Designing a minibinder against a Sphingomonas DUF4402 protein

A site built largely from beta strands poses a double problem: a binder must satisfy backbone hydrogen bonds while fitting its side chains among hydrophobic and charged neighbours. Here that site belongs to a DUF4402 domain-containing protein from Sphingomonas. Nothing has been assayed, so all structures and binding effects below are computed predictions.

Target sequence: MGPLRTFPFLAALAVLPAAAGAQQLPRQSATPRAVASTALIFPLTLVTRGNLDFGLVASTGAGTVVINPNTNALTTTGLVTSLGGNPRPASFVGAARSASVVIIRIPKSSITIRRAGGTETMVVRDFTLQGQDKRTLARMEAFDFNVGATLVVAAGQAEGVYSGEFDVTVQYP

Starting 72-residue minibinder: MELHEIDLGSSNGRRKLFASIRDKDEAIEEAKELAEVFAKYYDVRVVIEVYFDEEEGEYVYDIYIVVEEDDQ

Predicted complex (target, then binder):
């Protein structure tokens, strides 16, 4: 029996009024929720807290931008300069329902991000993880981590907004 | 000089189902425990959503971990 604390959970009870209108309730008879209840003892839950953001970058030639996931420091090489924009590593939080050992997986290969409104690309490579990839978790233990990477800016790189997506997973050994 | 703005998202969502529990008292107890575990994270909330399972004739208590966006 856990400690009696905290709870916005009473507010959630107001979400389900005594339900007269069937049209307001989801059609439960075939919903994934009902089917997934046994399978939904999700052994691991991972939620994104923040994107990997290299911020605003100026270039007069080729260079790189590196974000350190441990220190949040941004460093540059070559003909690239940070102009701010609140650069930061990607951040994640998760929990395990049962005691477990888990492995955090971040990309091992480079990815390509794309200029909005165009076809130009940049490469993001050398993804880095804050702390150890193997985590030993107690039952109901929260864990968190950041992910950094290296942005590659080419000479003559087209000006604009670049974006993309990458995958982070947590799995059993 | 060329100016670039770069942002990458992950495929993970900001809201994930942690558990589905049919016993109300058990669901409340587990959600409280989970909320205490996440208390140190200012942007993380634990939410229970309740729905009626027509096939089983009982309520289901879904516990979610939710990250609220920072508008600052």
């Amino acid at each position: 029996m856990g400690p009696l604390r905290t709870f916005p959970f009473l507010a959630a009870l107001a979400v389900l009024p005594a339900a007269a209108g069937a049209q307001q309730l989801p059609r439960q008879s075939a919903t994934p929720r009902a089917v997934a209840s046994t399978a939904l003892i999700f052994p691991l839950t991972l939620v994104t807290r923040g994107n990997l953001d290299f911020g605003l970058v100026a270039s007069t030639g080729a260079g790189t931008v590196v974000i350190n996931p441990n220190t949040n420091a941004l460093t540059t090489t070559g003909l690239v300069t940070s102009l701010g924009g609140n650069p930061r590593p990607a951040s994640f939080v998760g929990a395990a329902r049962s005691a477990s050992v888990v492995i955090i997986r971040i990309p091992k290969s480079s990815i390509t991000i794309r200029r909005a409104g165009g076809t130009e690309t940049m490469v993001v490579r050398d993804f880095t993880l804050q702390g150890q990839d193997k985590r030993t978790l107690a039952r109901m233990e929260a864990f968190d981590f950041n992910v950094g990477a290296t942005l590659v800016v080419a000479a003559g790189q087209a000006e604009g907004v670049y974006s993309g997506e990458f995958d982070v997973t947590v799995q059993y050994p | 000089m060329e100016l670039h703005e770069i942002d990458l998202g992950s495929s993970n969502g900001r809201r994930k189902l942690f558990a589905s529990i049919r016993d109300k008292d058990e669901a409340i107890e587990e959600a409280k425990e989970l909320a205490e575990v996440f208390a140190k994270y200012y942007d993380v909330r634990v939410v229970i959503e309740v729905y009626f399972d027509e096939e089983e004739g009982e309520y289901v208590y879904d516990i979610y971990i939710v990250v609220e966006e920072d508008d600052q």

The binder's first strand pairs with target strands on both sides, around Leu52 to Ser59 and Gly160 to Phe166, while its helix lies against target Met140 and Ala142. Each variant is made from, and compared with, the best design so far, called the reference. Mutations always refer to the binder.

The first variant combines I6F and G13H. Binder Ile6 packs against target Phe54, Val57 and Leu151, and loop residue Gly13 bonds to the backbone of target Thr48. For binding, the pair is predicted to be detrimental. His13 keeps its bond, while Phe6 reaches more side chains but loses backbone pairing with target Phe54 and Gly55, suggesting that the ring is too bulky.

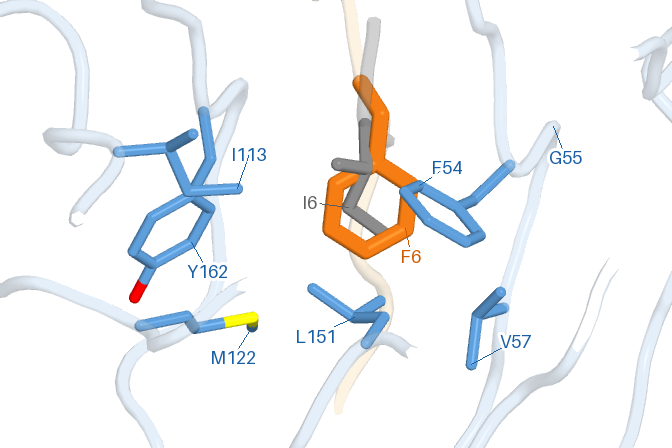
I6F near target Phe54, Gly55 and Val57, with the old side chain gray, the new one orange and target residues blue. These views use one predicted model apiece and draw its polar contacts as dashes; a bond that most other predictions lack is treated as absent in the text.

Next come L3M, Y42F and D53E. Binder Leu3 touches target Ala58 and Glu159, Tyr42 grazes target Arg49, and binder Asp53 has no steady partner. Together they produce a predicted loss in binding. The binder shifts, with Met3 trading target Ala58 for Leu56 and Leu83, and Glu53 pairing with target Arg27. The shift may be the cost, but its cause is not isolated.

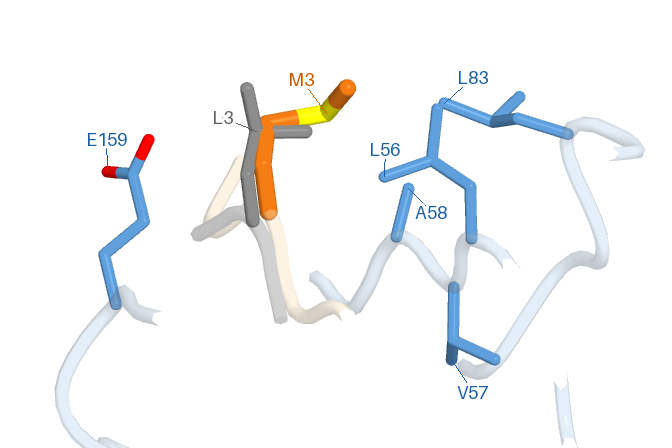
L3M beside target Leu56, Ala58, Leu83 and Glu159.

L8V, R14Y and Y51R alter a leucine nestled among target Phe54, Ile111, Val124 and Phe166, an arginine on target Thr48, and a tyrosine against target Gln28 and Arg33. They have essentially no effect on modelled binding. Val8 loses Ile111 and Val124 but keeps its backbone bond to target Leu52, so a smaller hydrophobic residue seems adequate. Tyr14 bonds to target Asn51, and Arg51 of the binder finds no partner.

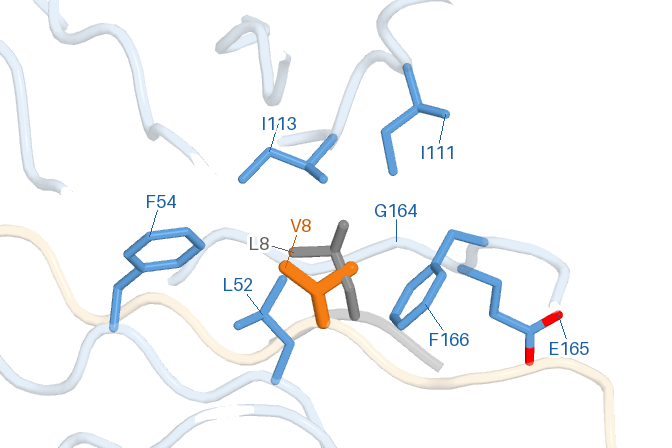
L8V among target Leu52, Phe54, Ile111 and Phe166.

D7Y, L8N and F18N change that same leucine, along with Asp7, which bonds to target Asn51, and Phe18, which rests on target Ala95, Ala96, Arg97 and Met140. This binder is predicted to grip far worse. It cannot be placed reliably, so new contacts are unknown, though putting polar amides in hydrophobic sites is a plausible cause.

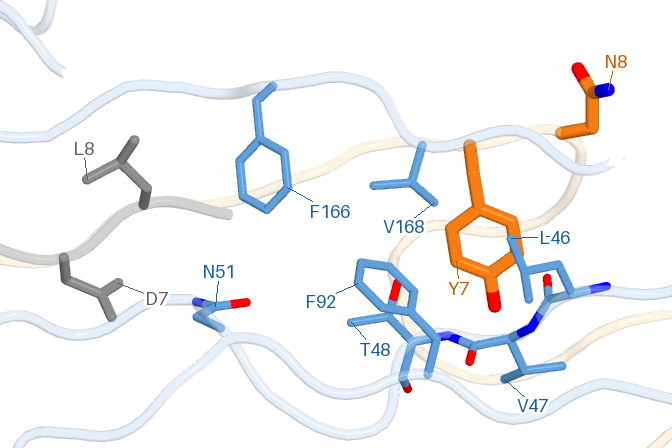
D7Y and L8N overlaid on the earlier pose, near target Thr48, Asn51 and Phe166.

E2K and K16S replace a first-strand glutamate close to target Glu159 and a second-strand lysine lying on target Thr45 and Val47. The prediction is improved binding, and this variant becomes the reference. Lys2 keeps the backbone bond to target Ser59 and touches Gly156, while Ser16 only brushes the surface. Relief of charge repulsion may contribute, but neither mutation is tested alone.

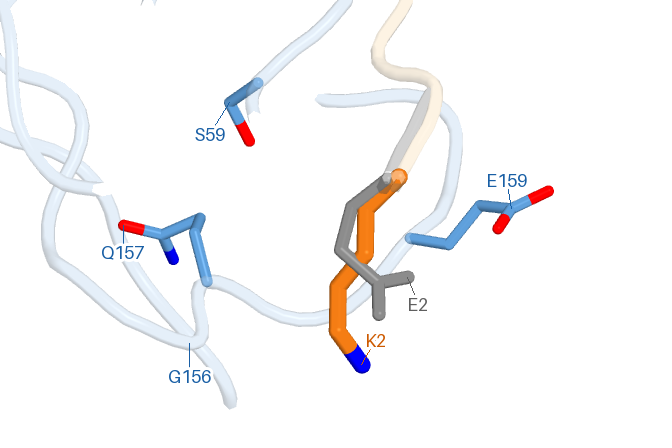
E2K near target Ser59, Gly156 and Glu159.

R15W and F18K both fall in the second strand, where Arg15 skims target Val47 and Phe18 covers the patch around target Ala95 and Met140. They are predicted to be strongly detrimental. The binder moves, with Lys18 bonding to the backbone of target Phe42 and Trp15 meeting target Arg5 and Phe9. Losing the aromatic cover probably matters, although the tryptophan could share the blame.

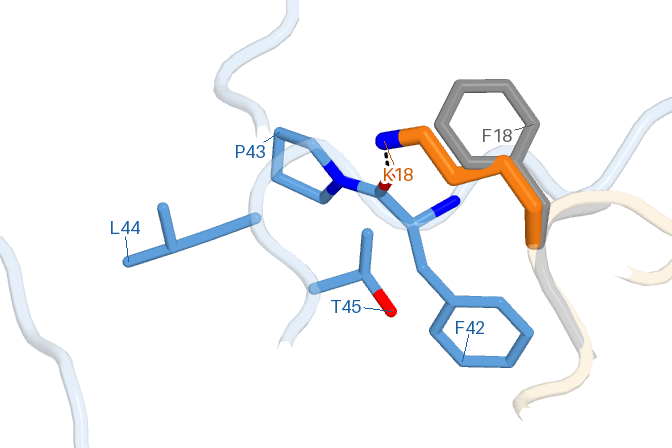
F18K near target Phe42 and Thr45, with the old binder overlaid on the new pose.

N12F and D43W replace loop residues: Asn12 bonds to the backbone of target Val168, and Asp43 forms a salt bridge with target Arg49. They produce no net change in computed binding. In a shifted pose, Phe12 lies against target Leu46, Phe92 and Val168, and Trp43 against Arg49. New packing may roughly offset the lost polar bonds.

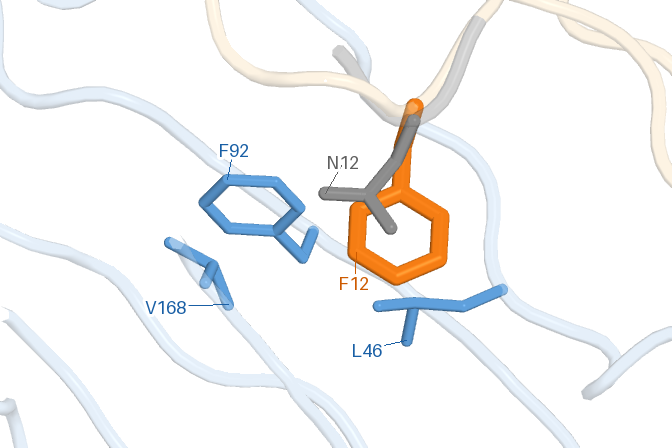
N12F near target Leu46, Phe92 and Val168, with the old binder overlaid on the new pose.

L8P, S10G and N12D affect Leu8 in its hydrophobic pocket, Ser10 on target Phe92, and Asn12 at target Val168. They impair predicted binding. The binder shifts, Pro8 makes only glancing contact, and the other two lose their partners. Proline has no backbone NH, which could explain the lost pairing with target Leu52.

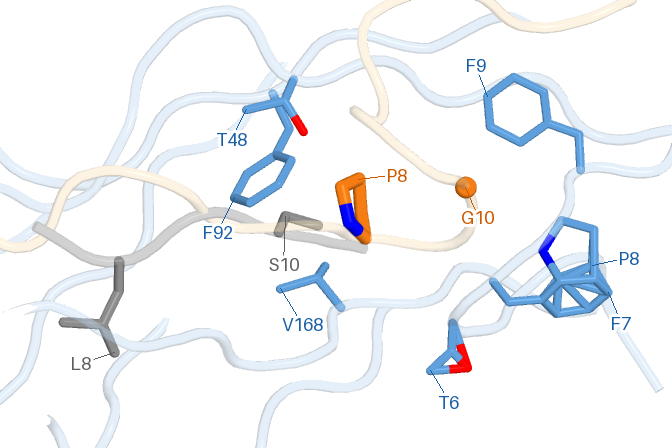
L8P and S10G near target Thr48, Phe92 and Val168, with the old binder overlaid on the new pose.

L3Y, S11W and E33D change Leu3 on target Ala58, Ser11, which bonds to target Asp167, and helix residue Glu33, which pairs with target Arg139. The modelled grip is worse. Tyr3 reaches target Leu83, Trp11 swaps the Asp167 hydrogen bond for packing, and the shorter Asp33 loses the salt bridge. Those polar losses may be responsible, even though binder Glu30 picks up Arg139.

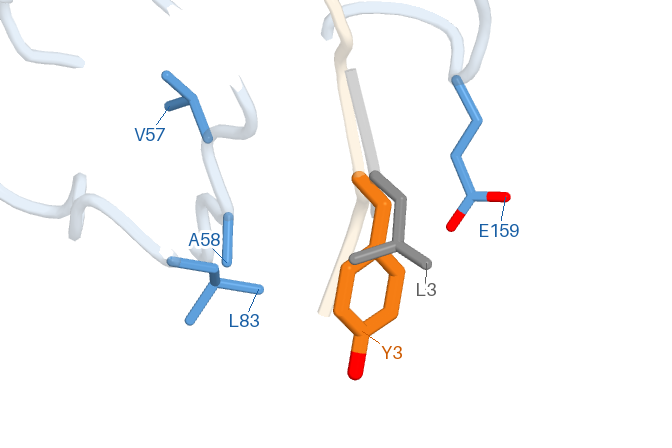
L3Y near target Ala58, Leu83 and Glu159, with the old binder overlaid on the new pose.

K2E, E5K and I6V lie along the first strand, where the old residues touch target Gly156, Val161 and the Phe54 pocket respectively. Predicted binding is about unaltered, so the reference stays. Glu2 again sits near target Glu159, Lys5 forms no salt bridge, and Val6 trades target Val57 for Tyr162 with backbone pairing intact. Either the charge at position 2 matters little or the other mutations compensate.

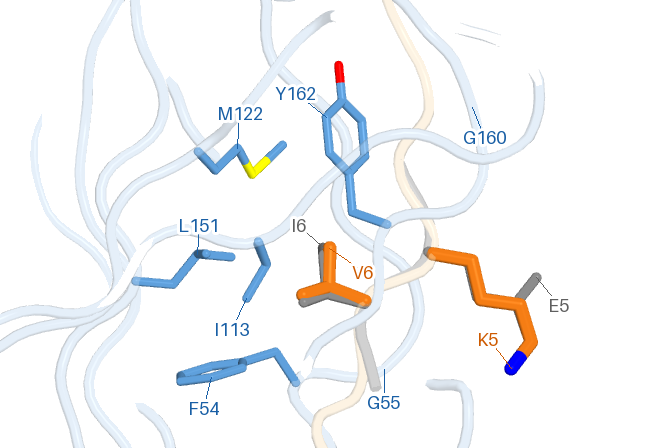
I6V and E5K near target Phe54, Gly55, Gly160 and Tyr162.

Another variant combines E5R, I6V and E58R. Binder Glu5 pairs with the backbone of target Gly160 and Tyr162, Ile6 occupies the Phe54 pocket, and Glu58 has no lasting target contact. The set is predicted to be beneficial and becomes the reference. Arg5 keeps the pairing and adds a salt bridge to target Asp53, Val6 again meets Tyr162, and Arg58 stays free. The bridge, which lysine did not form, is an attractive explanation, though not an isolated one.

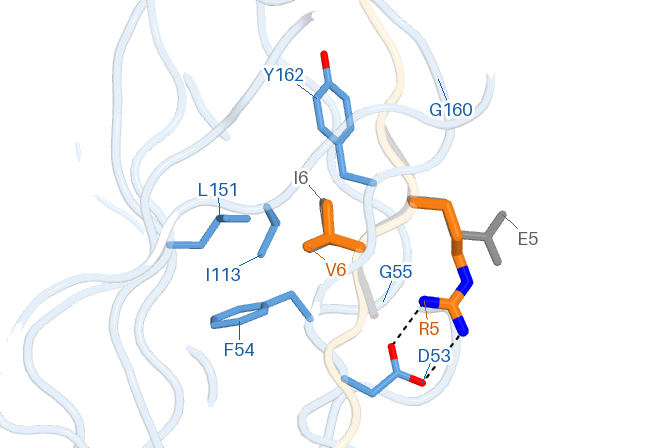
I6V and E5R near target Asp53, Phe54 and Tyr162.

H4L and S11T replace His4, which hydrogen-bonds to target Ser59 and Ala158, and Ser11 at target Asp167. Introduced into the new reference, they produce no net change in predicted binding. Leu4 gives up those bonds but gains packing on target Val153 and Tyr162, perhaps an even exchange. Thr11 retains a hydroxyl and the Asp167 bond.

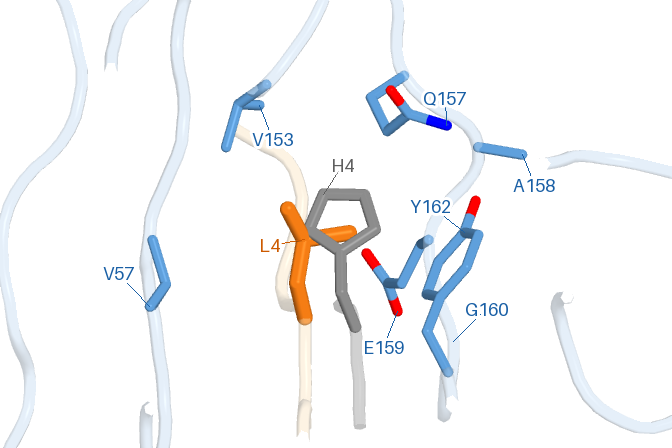
H4L among target Val57, Val153, Gln157 and Tyr162.

M1N and E49Q change the terminal methionine on target Ala58 and Thr60 and a third-strand glutamate with no stable partner. They have no appreciable effect on computed binding. The pose shifts, Asn1 makes only light contact, and Gln49 meets target Leu25, suggesting that the methionine is dispensable.

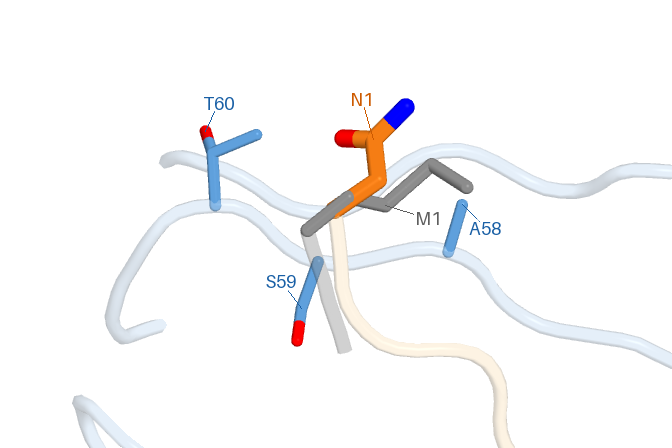
M1N beside target Ala58, Ser59 and Thr60.

L8V, G9K and Y42P involve the pocket leucine, a glycine paired with target Gly164 and Phe166, and the tyrosine grazing target Arg49. The expected grip is about the same. Val8 remains in the pocket, Lys9 keeps the pairing and touches target Asn51, and Pro42 is out of contact. The strand apparently accepts these side chains because its backbone bonds survive.

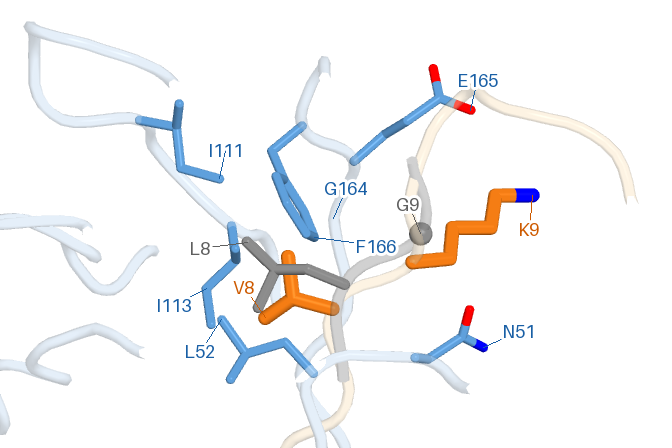
L8V and G9K near target Asn51, Leu52, Gly164 and Phe166.

V6W, L8N and V47Y replace the binder's Val6 and Leu8, both against target Phe54, and a third-strand valine away from the interface. The prediction is severely impaired binding. The binder shifts, Trp6 loses its backbone pairing, Asn8 loses the hydrophobic packing, and Arg5 parts from target Asp53. Excess bulk at 6 and polarity at 8 would fit the earlier variants, while Tyr47, still out of contact, might disturb the binder's fold.

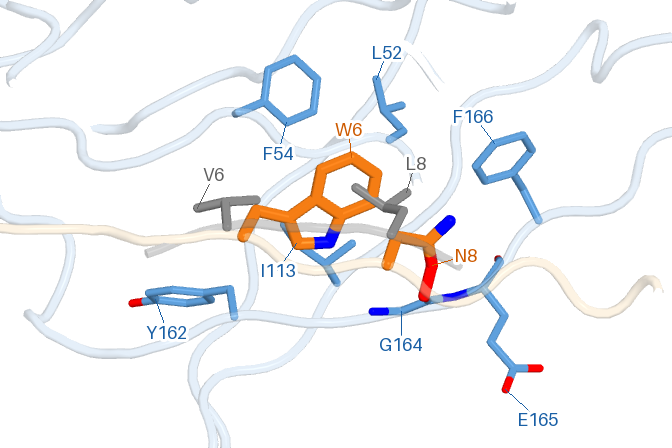
V6W and L8N near target Leu52, Phe54, Ile113 and Tyr162.

H4K, L17S and I48Y alter His4 against target Val57 and Met122, Leu17, whose backbone bonds to target Thr45, and Ile48, which has no steady target contact. They are predicted to be highly detrimental, and no dependable pose emerges. Contacts cannot explain this result, but a buried charge or a damaged binder core is possible.

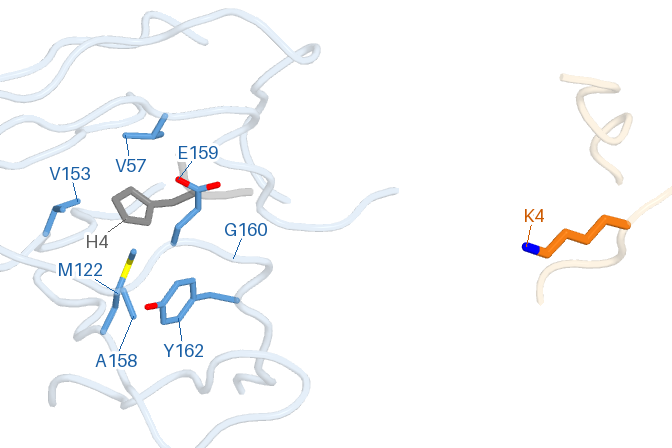
H4K overlaid on the earlier pose, near target Val57, Met122 and Val153.

L3G, Y41R and R45L change Leu3 on target Ala58 and Glu159, Tyr41 on target Val93 and Asp144, and the non-contacting Arg45. They produce a loss in modelled binding. Gly3 keeps only backbone bonds, Arg41 forms a salt bridge with Asp144 but leaves Val93, and Leu45 stays unengaged. The new charge pair probably fails to repay the lost packing.

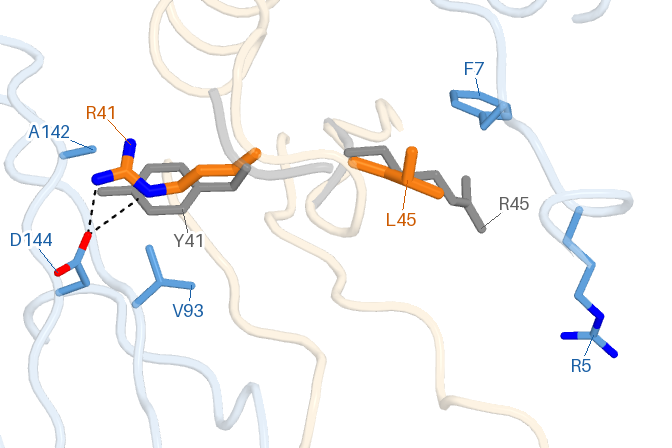
Y41R and R45L near target Val93, Ala142 and Asp144, with the old binder overlaid on the new pose.

The best design carries E2K, E5R, I6V, K16S and E58R. It is predicted to bind far better than the start, with a confidently modelled interface.

Final sequence: MKLHRVDLGSSNGRRSLFASIRDKDEAIEEAKELAEVFAKYYDVRVVIEVYFDEEEGRYVYDIYIVVEEDDQ

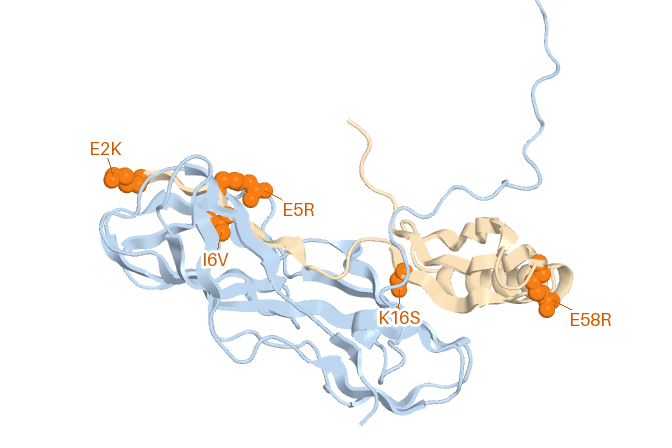
The final complex, with the target pale blue, the binder pale orange and side chains that differ from the start as orange spheres.

The predictions favor a binder whose first strand stays paired with the target on both sides, with modest aliphatic side chains facing target Phe54: Val or Ile at binder position 6, and Leu or Val at 8. They also favor Arg5 beside target Asp53, with weaker support for Lys2 near target Glu159. Elsewhere on the binder, the preferred set is Leu3, His or Leu at 4, a small hydroxyl at 11, Glu33 facing target Arg139, and aromatic rings at 18 and 41.

The changes to avoid are aromatics at 6, Asn or Pro at 8, polar residues at 18, and Lys at 4. Each appears only alongside other mutations, so the warnings that recur, at positions 6, 8 and 18, are the best supported.